User: The target is a cupin from Alphaproteobacteria, possibly a single domain of the protein: MKFKITRAKENKFESGLRGFFSYKNLGIEEATSGDFGANVIKAIEGKHANGEWHYHKLKFQMVFILKGSVEFEYKGEGTFTLNEGDVVYQPPEIHHREIKHSDDLELIEITSPAEFETISLSKNN

The starting design is a 70-residue minibinder: DELERYLEAHGSEFSYAIHRQAAAYLLQLMRQLRASSDPEERERLQRMIAEQREVVRAIMAEEAARLAEQ

Predicted starting complex, target first:
Amino acid sequence: MKFKITRAKENKFESGLRGFFSYKNLGIEEATSGDFGANVIKAIEGKHANGEWHYHKLKFQMVFILKGSVEFEYKGEGTFTLNEGDVVYQPPEIHHREIKHSDDLELIEITSPAEFETISLSKNN
Amino acid sequence: DELERYLEAHGSEFSYAIHRQAAAYLLQLMRQLRASSDPEERERLQRMIAEQREVVRAIMAEEAARLAEQ
């Protein structure tokens, strides 16, 4: 692992896991040799969540809302709208889906490990 | 499937974890489709696969553009 400053102007938003989001790599995967990942995630104007239930095979996941809003549904917990400044800790393998988000949504996602599997679930789960 | 075989061979070579995850997700959806006999589930998976193919094509273009900057 190596000390790193990732400058805001050096990285750009690129494609990633979800087709309705874009992802800005923050250099944490490289710096930690995959132990941690960090991305800024931004909505693509006019694109919307597909409401698909899923879970992630990971040890840690945190989402911090930087701008706009997003509504998530969590199996066993309920449905919540997260706004600017809100933080959610998603336990390992919690079943969830996105209901909707604002066109201006921005959030930071921090995970461990940086690379993890996502499992799609039928709506009967 | 030509894309499926390519990703099985080369998807782990993408530069970023999120790129590798997106490729792996497409492969996982395809495996779920092959294992499913429920028509409604198959239709859902086919739509998701079509969408995820476009994500992976965008990633491949982004990876190619990065190499061209050398």

How does it sit on the target?

Advisor: All the structures and binding effects here are computed, not measured, and may be mistaken. The binder leans on the target with its second and third helices. On the second, A17, R20 and Q21 meet target E29 and A114 to F116, while I18 and Y25 lie against target Y23 and L17, respectively. On the third, I59, E62 and R66 face the target loop containing E14 and S15.

User: What does A17S+Q21R do to the binder?

Advisor: It ranks much worse than the start. Serine hydrogen bonds to target E29 but gives up alanine's packing against E29, A114 and E115. Arginine still rests on target E115 and F116, without glutamine's hydrogen bond to the A114 backbone. Either loss could be responsible.

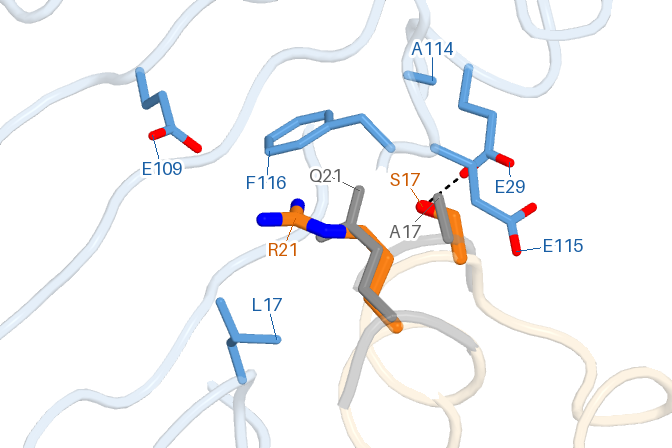
A17S+Q21R near target E29, A114, E115 and F116, with old side chains gray, new ones orange and target residues blue. In every panel, a dashed line is a polar contact in that particular model; the text counts only contacts that most of the models share.

User: What about Q21D+Q32K?

Advisor: This mutant scores far below the start, and no reliable binding position emerges. Both glutamines normally hydrogen bond to target backbone, Q21 at A114 and Q32 at S120. Aspartate cannot donate such a bond and would bring negative charge near target E115, a plausible cause, though Q32K may contribute.

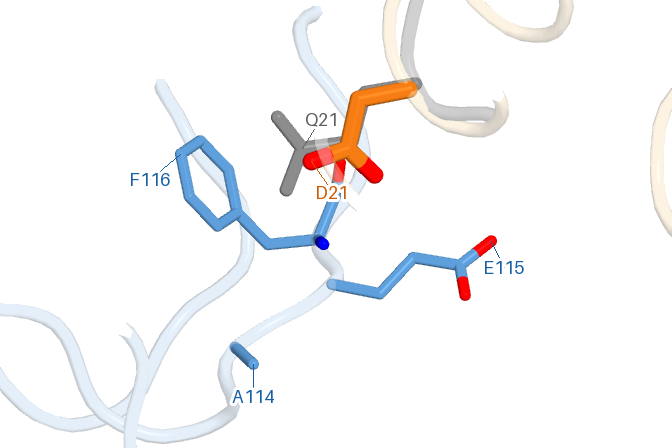
Q21D laid onto the starting pose, beside target A114, E115 and F116.

User: And E62L+R66A?

Advisor: The pair is predicted to be strongly deleterious. Binder E62 hydrogen bonds to the side chain and backbone of target S15, whereas leucine only grazes that loop. Alanine also removes R66's salt bridge with target E14, so the helix loses two polar attachments at once.

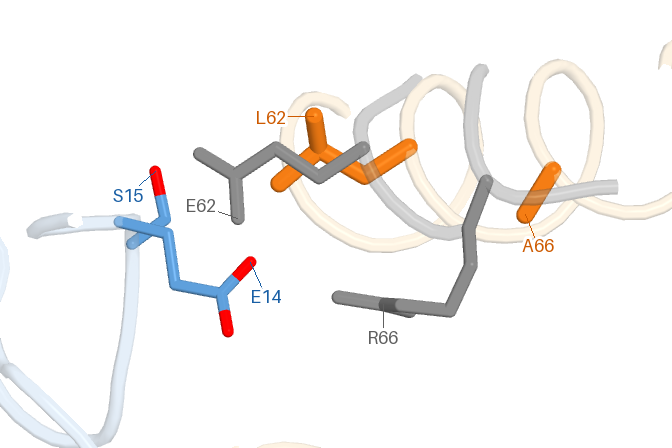
E62L+R66A beside target E14 and S15.

User: How does I18L+E62D fare?

Advisor: It is predicted to be neutral, so the start remains the working design. Leucine keeps the packing on target Y23 and trades G16 for N39. Aspartate retains the hydrogen bond to the target's S15 backbone, which may explain why the shorter acid is tolerated.

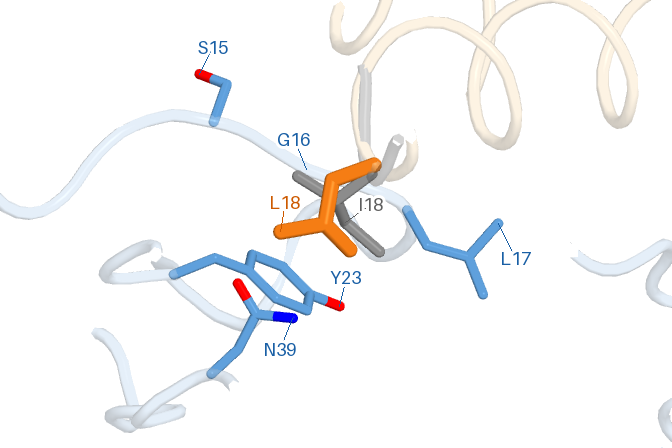
I18L among target G16, L17, Y23 and N39.

User: What happens with R20F+R66H?

Advisor: Predicted binding diminishes sharply, and the binder has no dependable placement. Its R20 normally forms salt bridges with target E29 and E115, and R66 with target E14. Neither phenylalanine nor a mostly uncharged histidine is likely to replace them, although the two effects cannot be separated.

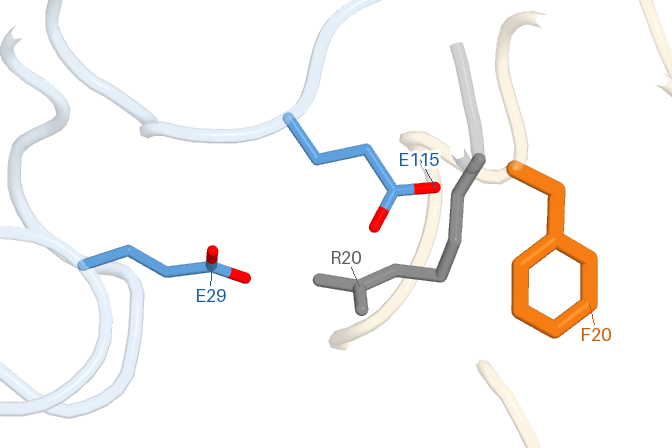
R20F laid onto the starting pose, near target E29 and E115.

User: What about two glycines, A17G+E62G?

Advisor: The mutant ranks worse. Without alanine's methyl group, binder position 17 only brushes target E29 and E115, while position 62 lets go of target S15 entirely. Glycine also tends to destabilize helices, which could add to the cost.

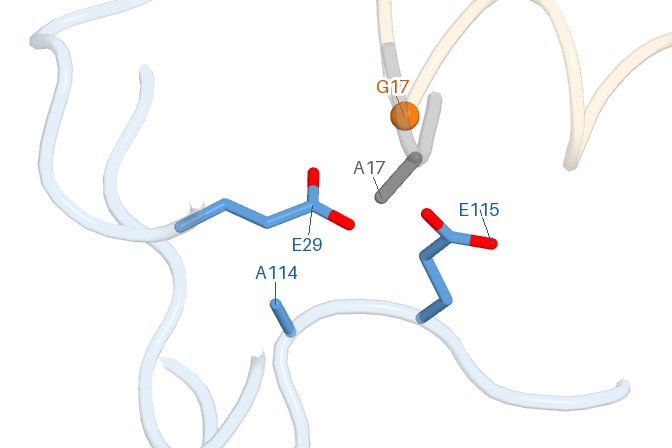
A17G beside target E29, A114 and E115.

User: And V55Q+E62K?

Advisor: This scores below the working design. Glutamine gains a hydrogen bond to the backbone of target G16, which valine only skims. Lysine might seem suited to nearby target E14, but it forms no salt bridge and drops the bonds to target S15. That loss may outweigh the gain.

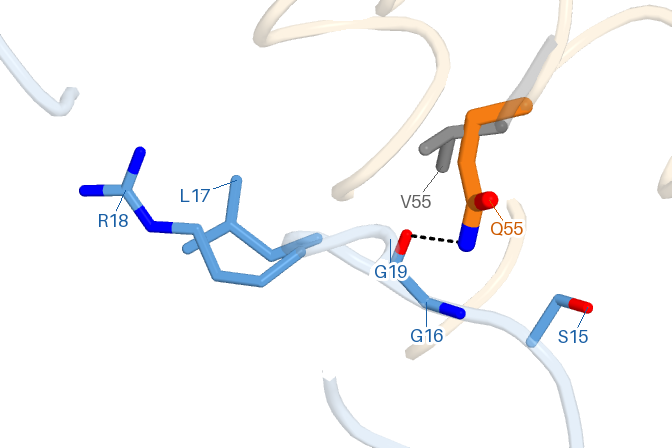
V55Q alongside the target loop from S15 to G19.

User: What does L29K+E51R do?

Advisor: It is predicted to be deleterious. Binder L29 hardly reaches target S120, whereas lysine hydrogen bonds to it and forms a salt bridge with target E52. However, binder Q28 loses its packing on target I119, binder R44 loses its bond to S120, and the new arginine finds no lasting partner. The gains may simply displace existing contacts.

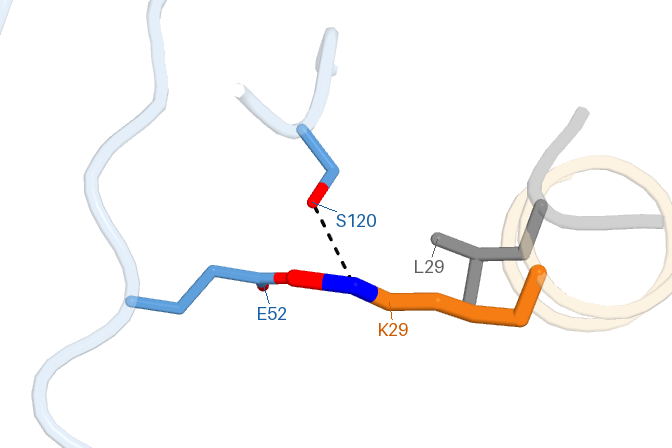
L29K near target E52 and S120.

User: How about Y16R+Q32R?

Advisor: It ranks worse, despite new salt bridges from binder R16 to target E14 and binder R32 to target E52. Tyrosine's packing on target N25 disappears, as do hydrogen bonds from binder Q21, Y25 and R44 to target A114, E52 and S120. Other bonds form, but the rearrangement seems a poor trade.

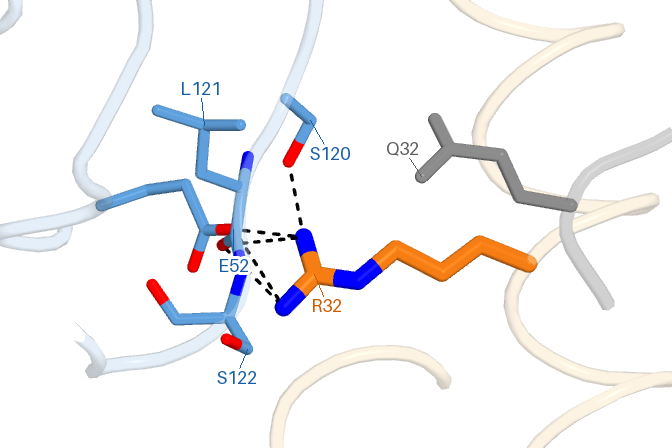
Q32R near target E52, S120, L121 and S122.

User: And Y16R+R66N?

Advisor: This combination is predicted to leave binding about the same and is not kept. Asparagine abandons target E14 while binder R16 forms a salt bridge with it, so one arginine may substitute for the other. The result also casts suspicion on Q32R in the previous mutant.

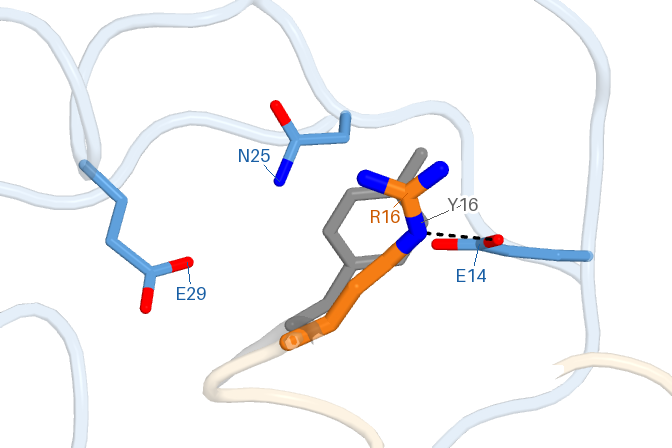
Y16R near target E14, N25 and E29.

User: What about S15F+A50G on the binder?

Advisor: It ranks better and becomes the working design. Phenylalanine, like serine before it, only grazes target E29, and binder position 50 makes no consistent contact either way. Binder E41 gains packing on target S122, but the contacts offer no clear explanation.

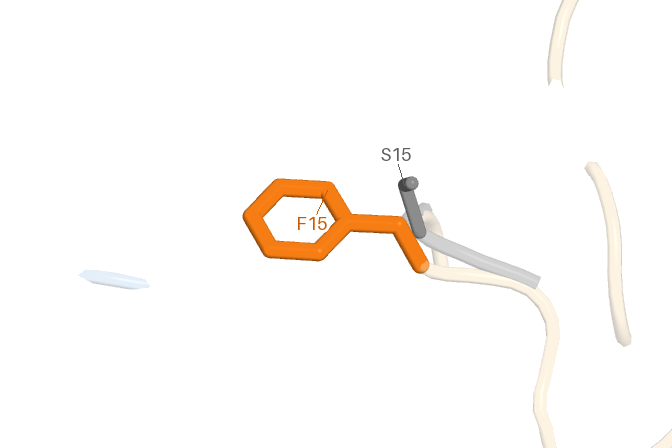
S15F, with no target residue close enough to draw.

User: What does M48L+M60I add to that?

Advisor: It scores about level with the working design and is set aside. Leucine packs against target E52 as methionine does, and binder position 60 stays off the interface. Binder R44 gains a salt bridge to target E52 while binder Y25 loses its bonds to target R18 and E52, perhaps an even exchange.

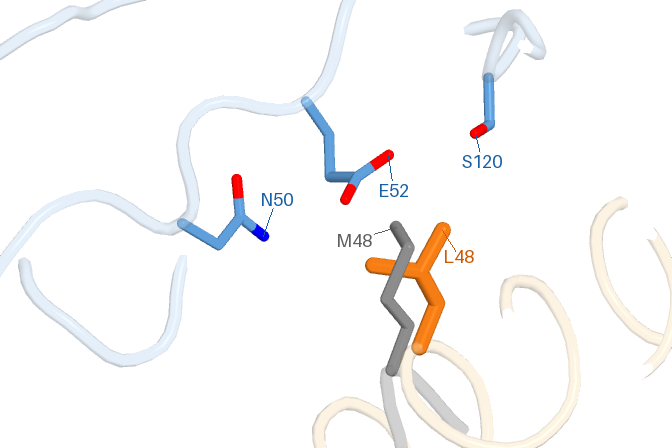
M48L near target N50, E52 and S120.

User: And H19M+M48L?

Advisor: Here predicted binding falls steeply, leaving no credible docked arrangement. Binder H19 hydrogen bonds to target E14 and the S15 backbone, which methionine's side chain is ill equipped to do. Since M48L is tolerated alongside M60I, H19M is the likelier cause.

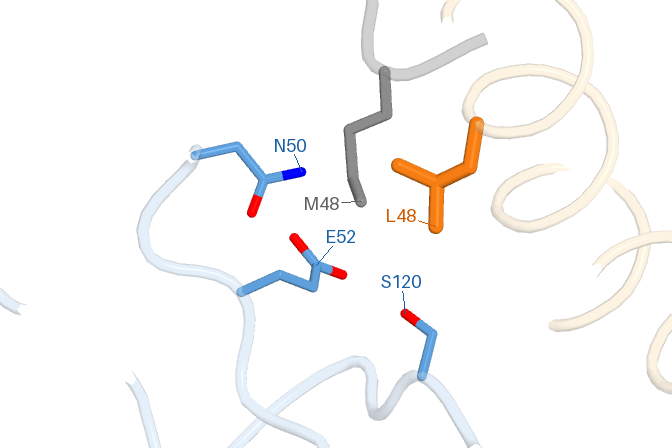
M48L, from H19M+M48L, beside target N50, E52 and S120.

User: How does Y25L+L29Y fare?

Advisor: It is predicted to boost binding, and both mutations join the working design. Binder Y25 packs on target L17, T118 and S120 and hydrogen bonds to target R18 and E52. Leucine keeps only the hydrophobic contact with L17. The new Y29, one helical turn along, takes over both hydrogen bonds and packs on target E52 and S120, which L29 scarcely reaches. The two mutations appear to divide the work, so neither gets sole credit.

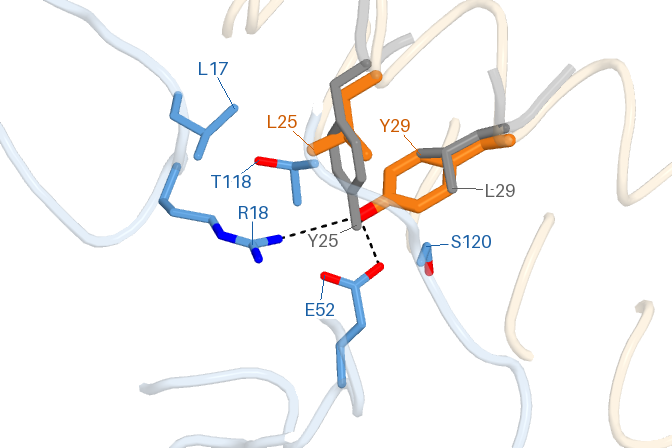
Y25L+L29Y among target L17, R18, E52, T118 and S120.

User: What about I18M+A22F?

Advisor: This mutant scores far below the working design, with no trustworthy pose. Binder I18 nestles against target G16, L17 and Y23, and A22 sits just off G16 and L17. A phenyl ring may be too bulky there, though methionine could also fit less well than isoleucine.

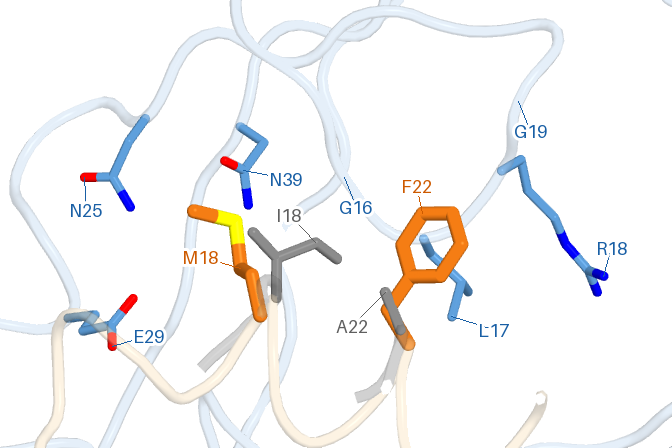
I18M+A22F laid onto the working design's pose, near target G16, L17, R18 and G19.

User: And S36T+L67K?

Advisor: The pair is predicted to be beneficial and is carried forward. Neither position holds the target before or after. Elsewhere, binder A17 packs on target A114, binder R44 forms a salt bridge with target E52 and binder M48 meets target N50, while binder E41 loses a bond to target S122. Any effect is probably indirect.

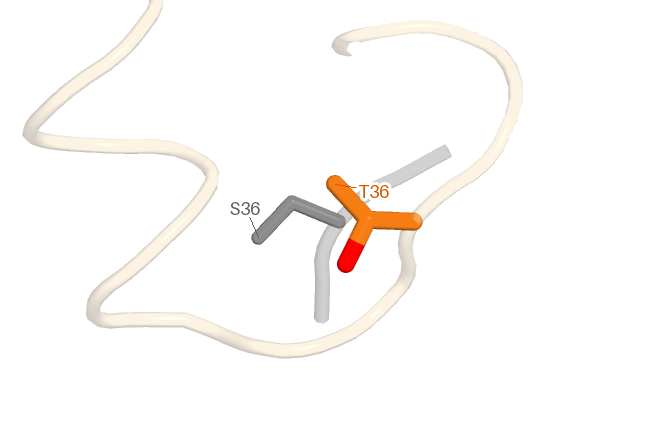
S36T, with no target residue within drawing distance.

User: What does G11A+E69A do?

Advisor: Its predicted effect is neutral, so the working design stands. Both positions lie in binder helices away from the interface. Alanine generally favors helices, but neither that nor a new bond from binder Q21 to the target's F116 backbone brings an evident gain.

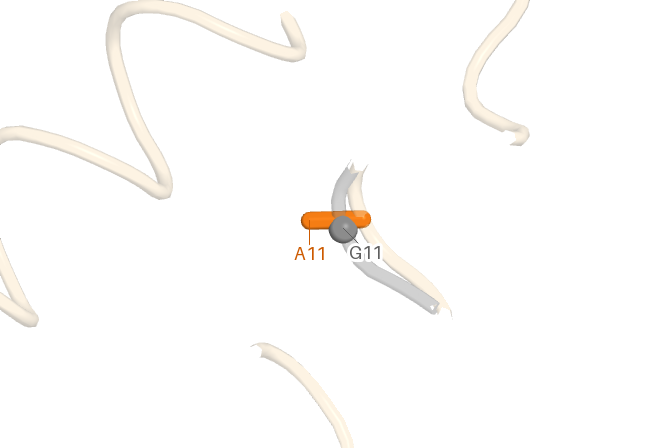
G11A, with no target residue near enough to show.

User: What about H19M+M48L on this working design?

Advisor: It again ranks much worse and cannot be placed reliably. In this background, binder M48 packs on target N50, and binder H19 bonds only to the backbone of target S15. That suggests the backbone bond matters more than histidine's earlier bond to target E14.

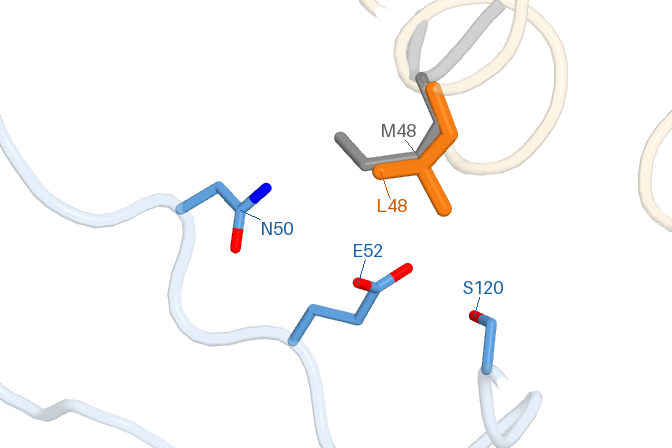
M48L laid onto the working design's pose, near target N50, E52 and S120.

User: And S12A+F15S?

Advisor: It ranks about the same and is not adopted. Binder position 12 stays clear of the target, and position 15 only skims target E29 with either side chain. Restoring serine at no apparent cost suggests that phenylalanine is not essential here.

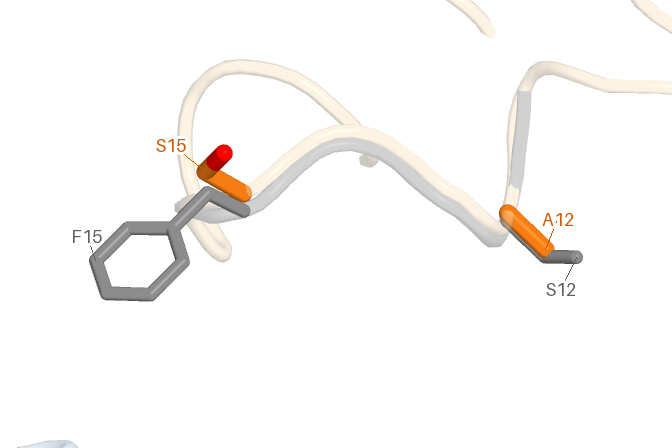
S12A+F15S, with no target residue close enough to draw.

User: Which design comes out best overall?

Advisor: The design carrying S15F+Y25L+L29Y+S36T+A50G+L67K ranks far better than the start, and its interface is predicted with confidence. Its sequence is: DELERYLEAHGSEFFYAIHRQAAALLLQYMRQLRATSDPEERERLQRMIGEQREVVRAIMAEEAARKAEQ

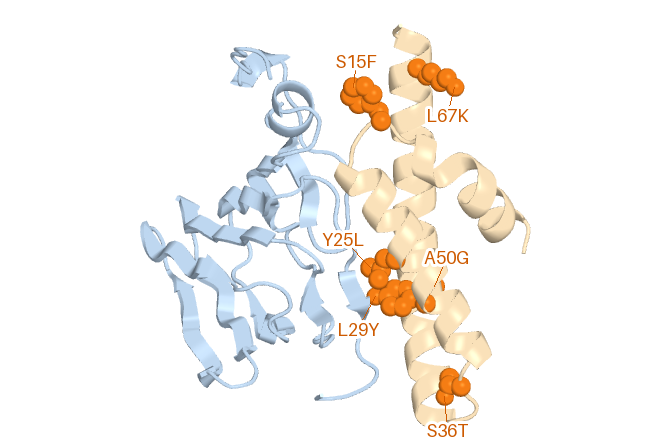
The final complex, with the target pale blue, the binder pale orange and side chains that differ from the start as orange spheres.

User: So what does this target want from a binder?

Advisor: The predictions favor a closely fitted second helix, though paired mutations make each assignment an inference. On the binder, that means alanine at 17 against target A114 and E115, a branched hydrophobic residue at 18 against target Y23, and histidine at 19 for the target's S15 backbone. Arginine at 20 suits target E115, and glutamines at 21 and 32 bond to the target backbone at A114 and S120.

Further along, they favor leucine at binder position 25 on target L17, together with tyrosine at 29 reaching target E52 and S120. On the third helix, they favor glutamate or aspartate at 62 to hold target S15, even with target E14 close by.

They argue against bulk at binder position 22, against removing the polar groups at 19, 20 or 62, and against adding positive residues merely to pair with target E52. Both mutants that place a new lysine or arginine there form the salt bridge, yet rank worse.